An antibody Fv against an MPT63-like protein

The starting design is an antibody Fv set against an MPT63-like domain-containing protein from Mycobacteriaceae, where it sits across several strands and their neighbouring loops. All structures and binding effects here are computed, not measured.

Target: MFSQIAKKTAVTATGLVAAGMLAAAPAMADPTVVGFGETEEIQSPGGAIDYTVKNLQPSGHNDGIWYSDVTAKAVSGTPTPNIADFNARAVNSSTFAVMKGNEVDGLPNGPIAQGSQSSGRLYFDVKSGTAPDSVVYRDAGGHDKVVWKR

Starting design: VH: QVQLVQSGAEVKKPGSSVKVSCKASGGSLSDFAVGWVRQAPGQGLEWVGSVSASYGFVNYARKFQGRVTITADKSSNIAYMELTSLRFEDTAVYYCARLEYELDDDGFIVVASGLDVWGQGTTVTVSS VL: QSALTQPPSASGSPGQSVTISCTGTYNSFGGFDDVSWYQQHAGKVPKLMIFEDSKRPSGVPDRFSGSKSGNTASLTVSGLQAEDEADYYCSSALYFSAAFVFGGGTKLTVL

Predicted starting complex, target first:
């Protein structure tokens, strides 16, 4: 029953993004790096979304599948999360796209009413690749904006 | 003791919409989520989705995404499920049920129980 | 297609024990988490019998027990009684999404 919005960082939408600054410097700027369980606000078509990402781990079925848990809260407008903007990443820079269409408990693709949230899992087909240690959000240009890691 | 009372039976034509209500008494929708489960004649239970009035979260089963809207109104203590573009196979009894949850330190939902309180069901018949 | 597989029927005589299985047939990724069991008598609303794999709500007799190992959950009804004749559904909670999936159901007949 309690509010969940208290975990924004000092560079939250109220400090850096809410002042009308561009969300990031040009495509060469470093992404924001935070720990798993921390919340980052991302501007999306239709509105701003506060994402919290955690629990990047193997499926437990020895099938090369990994997942991470995600909550998306609509801060403004009625934005729709796009799971294709996420990927898992290993220390050797191997990148694993979010799998689509097969997850029962995946993050829904529908719009989120302002002040509401949606939750689900992102699945990654790692196969025999290097174990990922981070989840990355990329902008429309394919540039890293936020990295959640240990 | 929480009770959930649903709106009455509906007969609808294909392509139309239905909106089923679920009124809580003996407890507040501020304190629990409402889940929706349907059962076609002679068939098993099927998850439709859930809503939390206090948290504003919604969940829709993939089969129903794009056709279902689930809402809750704390002030009236009523949850709603609206299903559009009705088909003959949407003929079913639609149940609402209480879903208790907690939040972890990161604001993620942790389900605290199964569906422990059920409405009486609302029969929706889709026929021409 | 159900993500959870149950046998369509089970039977036993009064006083015996019957075990109903529930196997996660989730897509090639998902988890099998927080199993619940529901009893439904003909024409009645479902009743929660087991949650969190093995816990019983207040008022459910202890002859109903649940367990889970790996990808398979079980409901065991011991001391079978005539009133136990009903349909039984397993469900799995989907972590962090406040969602469920159900098995196809098992019709339990008391002989």
């Amino acid at each position: 029953m309690f509010s969940q919005i208290a975990k924004k960082t000092a560079v939250t939408a109220t400090g850096l993004v809410a002042a009308g600054m561009l969300a990031a410097a040009p495509a060469m700027a470093d992404p924001t790096v935070v720990g798993f369980g921390e919340t980052e606000e991302i501007q999306s078509p239709g509105g701003a979304i506060d994402y919290t990402v955690k629990n990047l781990q193997p499926s437990g079925h020895n099938d090369g599948i990994w997942y991470s848990d995600v909550t998306a809260k609509a801060v403004s407008g009625t934005p729709t999360p796009n799971i294709a903007d996420f990927n898992a990443r290993a220390v050797n820079s191997s990148t694993f796209a979010v799998m689509k269409g097969n997850e029962v408990d995946g993050l829904p693709n529908g719009p989120i009413a302002q002040g509401s949230q949606s939750s689900g899992r992102l699945y990654f087909d790692v196969k025999s690749g290097t174990a990922p240690d981070s989840v990355v959000y990329r902008d429309a240009g394919g540039h890293d904006k936020v990295v959640w890691k240990r | 003791q929480v009770q959930l009372v649903q709106s009455g039976a509906e007969v609808k034509k294909p392509g139309s919409s239905v909106k089923v209500s679920c009124k809580a008494s003996g407890g507040s929708l501020s304190d629990f989520a409402v889940g929706w489960v349907r059962q076609a004649p002679g068939q098993g239970l099927e998850w439709v989705g859930s809503v939390s009035a206090s948290y504003g979260f919604v969940n829709y089963a993939r089969k129903f995404q794009g056709r279902v809207t689930i809402t809750a109104d704390k002030s009236s203590n009523i949850a709603y499920m609206e299903l559009t573009s009705l088909r003959f196979e949407d003929t079913a009894v639609y149940y609402c049920a209480r879903l208790e949850y907690e939040l972890d330190d990161d604001g993620f939902i942790v389900v605290a129980s199964g569906l422990d309180v059920w409405g009486q069901g609302t029969t929706v018949t889709v026929s021409s | 297609q159900s993500a959870l597989t149950q046998p369509p029927s089970a039977s036993g005589s009064p006083g015996q024990s019957v075990t109903i299985s529930c196997t996660g047939t989730y897509n090639s990724f998902g988890g099998f988490d927080d199993v619940s069991w529901y009893q439904q008598h003909a024409g009645k609303v479902p009743k929660l019998m087991i949650f969190e794999d093995s816990k019983r709500p207040s008022g459910v007799p202890d002859r109903f027990s649940g367990s889970k190992s790996g990808n398979t959950a079980s409901l065991t009804v011991s001391g079978l009684q005539a009133e136990d004749e009903a349909d039984y559904y397993c469900s799995s909670a989907l972590y962090f999404s406040a969602a469920f999936v159900f098995g196809g159901g098992t019709k339990l007949t008391v002989l």

Numbering runs sequentially along each chain, without an antibody scheme. Heavy CDR-H3 lies over the strands around target Lys54, and CDR-H2 meets target Ser116 and Gln117. The light chain reaches target Tyr123 with CDR-L1 and the Val104 loop with CDR-L3. Each step mutates the parent sequence, meaning the best design so far, and is compared with it.

Light G30D, in CDR-L1, leaves a much weaker predicted binder. The glycine only grazes target His61 and Tyr123, and the mutant cannot be placed with confidence. There may be little room for a charged side chain, or the loop may need glycine's flexibility.

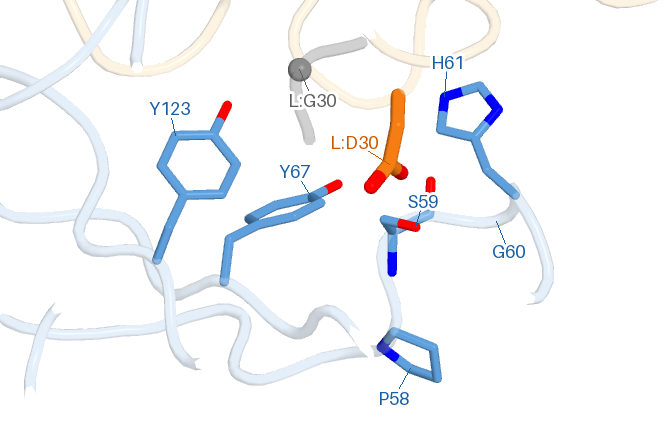
Light G30D laid onto the parent's pose near target His61 and Tyr123, with the old residue gray, the new one orange and the target blue. Throughout, dashed lines are the polar contacts of just the one model drawn; a bond that most other predictions lack is treated as absent in the text.

The light F32D form is predicted to grip the target less tightly. Phe32, also in CDR-L1, has no steady target contact, and the mutant has no reliable pose. The contacts don't explain the loss, though the ring may support the loop itself.

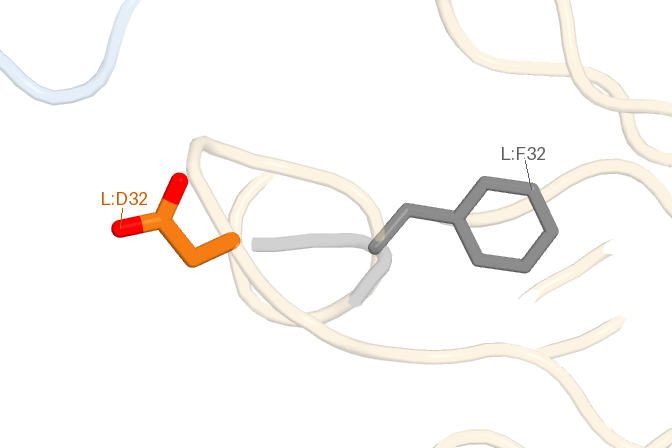
Light F32D laid onto the parent's pose, with no target residue close enough to draw.

Once heavy I109L is introduced in CDR-H3, predicted binding becomes much weaker. Ile109 only brushes target Gln117, yet its isomer yields no trustworthy pose. So light a contact hardly explains this; perhaps isoleucine's branching near the backbone helps shape the loop.

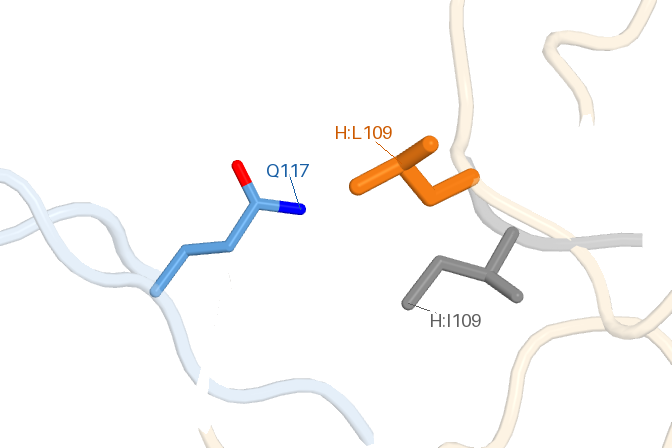
Heavy I109L beside target Gln117.

With heavy D104A, the binder is a much weaker predicted hit than the parent sequence. This CDR-H3 aspartate forms a salt bridge with target Lys54. Alanine cannot, and the pose becomes uncertain, suggesting that the charge pair helps anchor the loop.

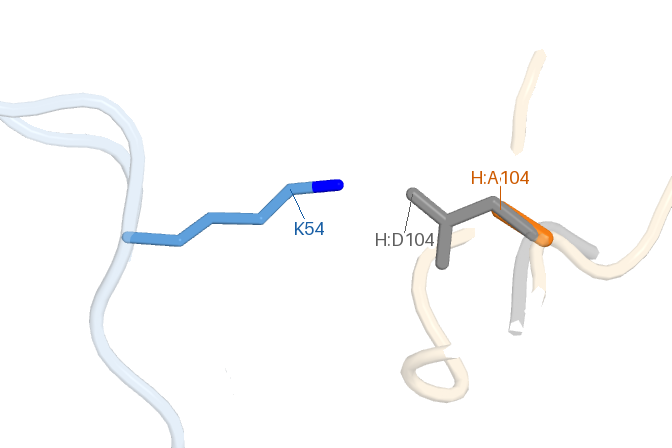
Heavy D104A beside target Lys54.

Heavy D106N may render the binder far less potent, by prediction. Asp106, in the same loop, packs against target Gly37 and Lys54 and makes another salt bridge to that lysine. Asparagine keeps roughly the shape without the charge, and no confident pose emerges.

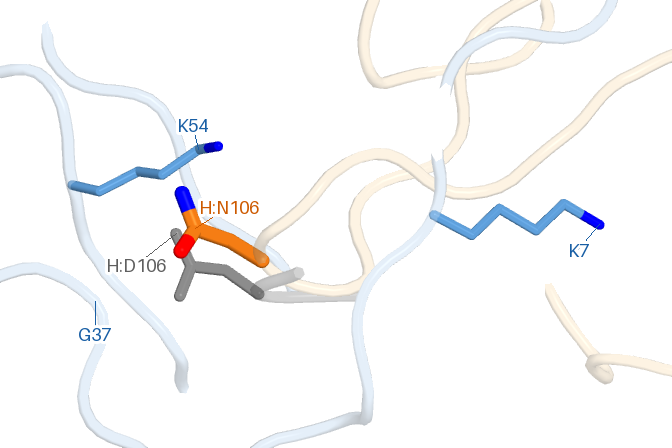
Heavy D106N with target Lys7, Gly37 and Lys54.

Heavy D106G also leaves a much weaker predicted binder. Removing the side chain gives up both packing and charge, and again the binder cannot be placed reliably. Both replacements are neutral, so the acid probably matters in this parent.

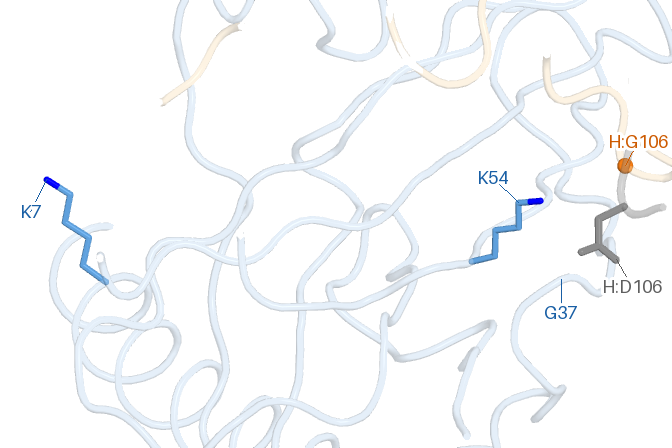
Heavy D106G with target Lys7, Gly37 and Lys54.

The heavy F57M form is expected to grip far less tightly. In CDR-H2, Phe57 rests against target Gln117, while the methionine version has no dependable pose. A flat, rigid ring may cover the glutamine better than a flexible chain does.

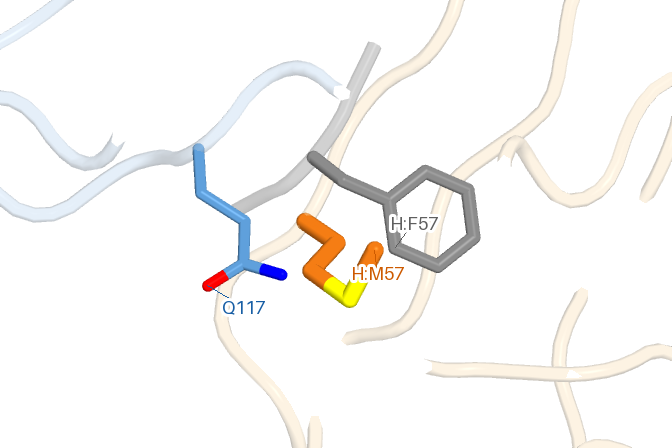
Heavy F57M beside target Gln117.

Once heavy Y55T is introduced in CDR-H2, the binder becomes a much tighter one in prediction. Tyr55 packs against target Gln117, whereas Thr55 makes a hydrogen bond to it involving the backbone. Heavy Gly56 trades its hydrogen bond to target Ser116 for a backbone-to-backbone bond with Gln117, and heavy Phe57 gains packing on target Thr71. The smaller side chain seems to let the loop settle against the strand. This mutation joins the parent sequence.

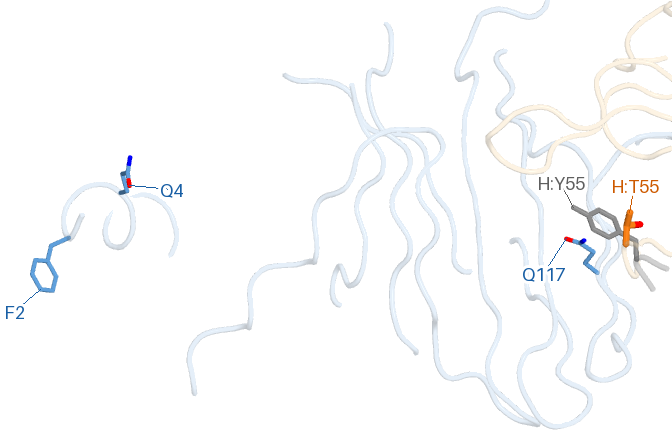
Heavy Y55T with target Phe2, Gln4 and Gln117.

With heavy F108M, the modelled hit is far weaker than this new parent. Phe108, in CDR-H3, lies across target Thr52, Lys54, Asp69, Val70 and Thr71, and methionine touches the same residues. The contacts alone therefore don't explain the drop, but a broad ring plausibly fills this patch more snugly.

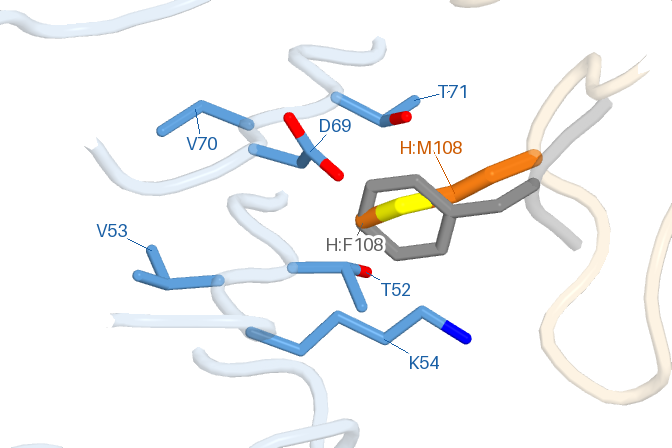
Heavy F108M among target Thr52, Lys54, Asp69, Val70 and Thr71.

Heavy G107R may render the binder more potent, according to the prediction. This CDR-H3 glycine scarcely reaches target Thr71. Arginine forms a salt bridge with target Asp50, hydrogen-bonds to Thr39, packs on Thr52 and makes a backbone hydrogen bond with Thr71. Light Phe96 also picks up packing on target Lys54. The gains apparently outweigh the like charge of nearby target Lys73 and the loss of heavy Asp106's contacts with target Gly37 and Lys54, salt bridge included. The mutation is carried forward alongside Y55T.

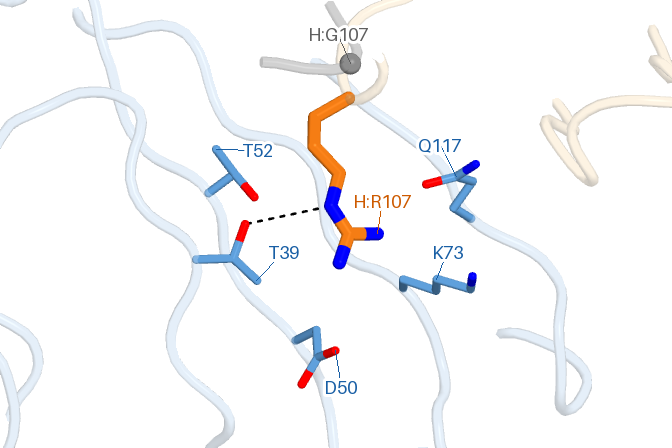
Heavy G107R with target Thr39, Asp50, Thr52 and Lys73.

Heavy D105E leaves a much weaker predicted binder. In the current parent, this CDR-H3 aspartate forms a salt bridge with target Lys54, but glutamate holds no steady contact. Heavy Asp106 returns to the lysine, while heavy Arg107 loses its packing on target Thr52 and its bond to Thr71. One extra methylene seems to shift the loop, so charge alone is not enough.

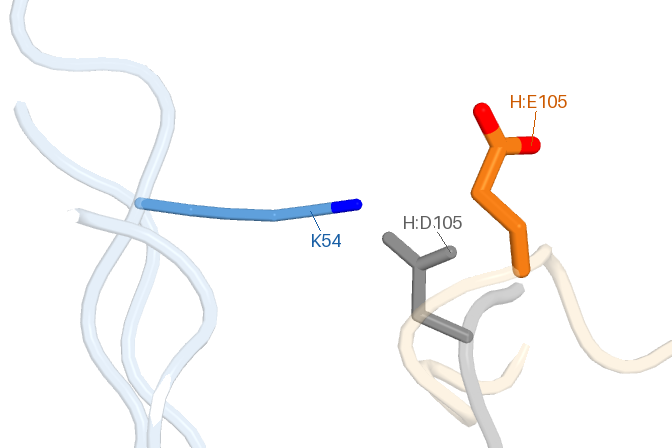
Heavy D105E beside target Lys54.

The heavy D105Y form is likewise predicted to grip far less tightly. A bulky, neutral tyrosine cannot keep the salt bridge to target Lys54, and the pose is unresolved. Together with the glutamate result, this points to a need for a short acid.

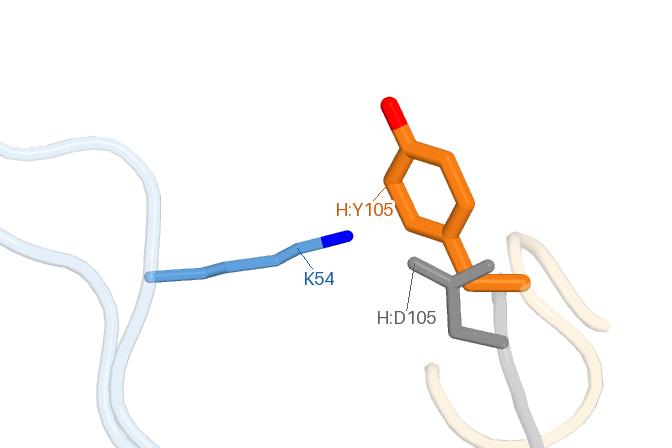
Heavy D105Y laid onto the parent's pose near target Lys54.

Once light L94S is introduced in CDR-L3, computed binding becomes much weaker. Leucine packs on target Val104 and Asp105; serine keeps only Asp105. Light Phe96 shifts from target Lys54 to Val70, Ser119 and Gly120, and heavy Phe108 loses Val70. The hydrophobic contact with Val104 probably helps keep both rings in position.

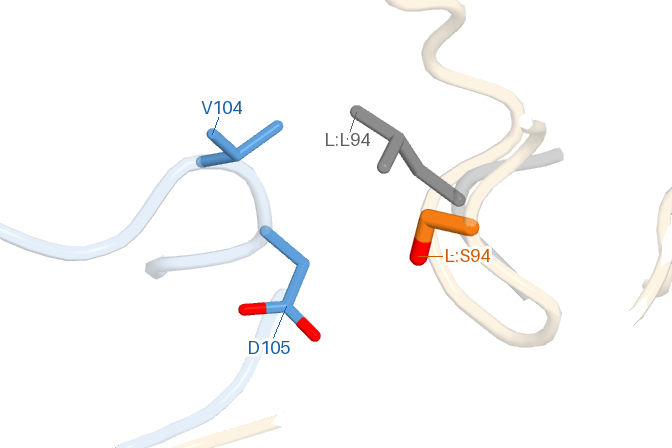
Light L94S with target Val104 and Asp105.

With light S97G, the predicted hit is much weaker than the parent sequence. This CDR-L3 serine only skims target Asp105, Ser119 and Gly120, and the mutant has no convincing pose. Such faint contacts explain little, though glycine may loosen the loop next to light Phe96.

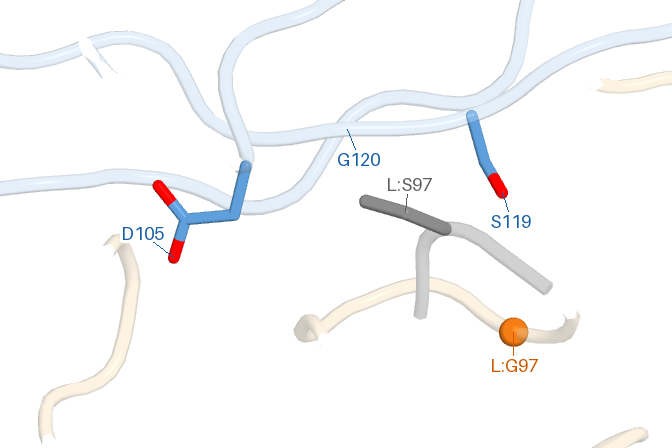
Light S97G laid onto the parent's pose near target Asp105, Ser119 and Gly120.

The best design overall carries heavy Y55T and G107R. It is predicted to bind far better than the starting design, with a confidently modelled interface.

Final design: VH: QVQLVQSGAEVKKPGSSVKVSCKASGGSLSDFAVGWVRQAPGQGLEWVGSVSASTGFVNYARKFQGRVTITADKSSNIAYMELTSLRFEDTAVYYCARLEYELDDDRFIVVASGLDVWGQGTTVTVSS VL: QSALTQPPSASGSPGQSVTISCTGTYNSFGGFDDVSWYQQHAGKVPKLMIFEDSKRPSGVPDRFSGSKSGNTASLTVSGLQAEDEADYYCSSALYFSAAFVFGGGTKLTVL

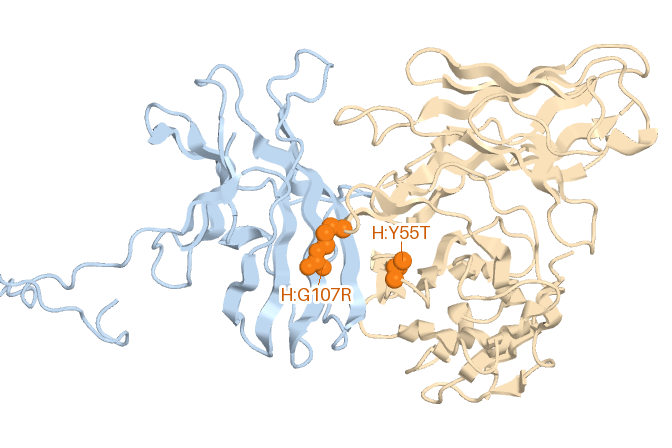
The final complex, with the target pale blue, the binder pale orange and the side chains that differ from the start as orange spheres.

For this target, the predictions favor short acids at heavy 104 and 105 to pair with target Lys54, arginine at heavy 107 to reach target Asp50 and Thr39, and phenylalanine at heavy 108 to cover the strands. In CDR-H2 they favor threonine over tyrosine at heavy 55 and a ring at 57, with heavy Gly56 and Val58 bonding backbone to backbone with target Gln117. On the light chain they favor hydrophobic leucine at 94 against target Val104. Light Tyr26, Phe29 and Phe96 also contribute aromatic packing, though none was varied.

The predictions argue against swapping the heavy-chain interface phenylalanines for methionine, or lengthening or neutralizing the CDR-H3 acids, although heavy Asp106 was tested only before it lost its salt bridge. They also favor keeping light Gly30, Phe32 and Ser97 and heavy Ile109: a residue that makes little or no target contact is not necessarily free to change.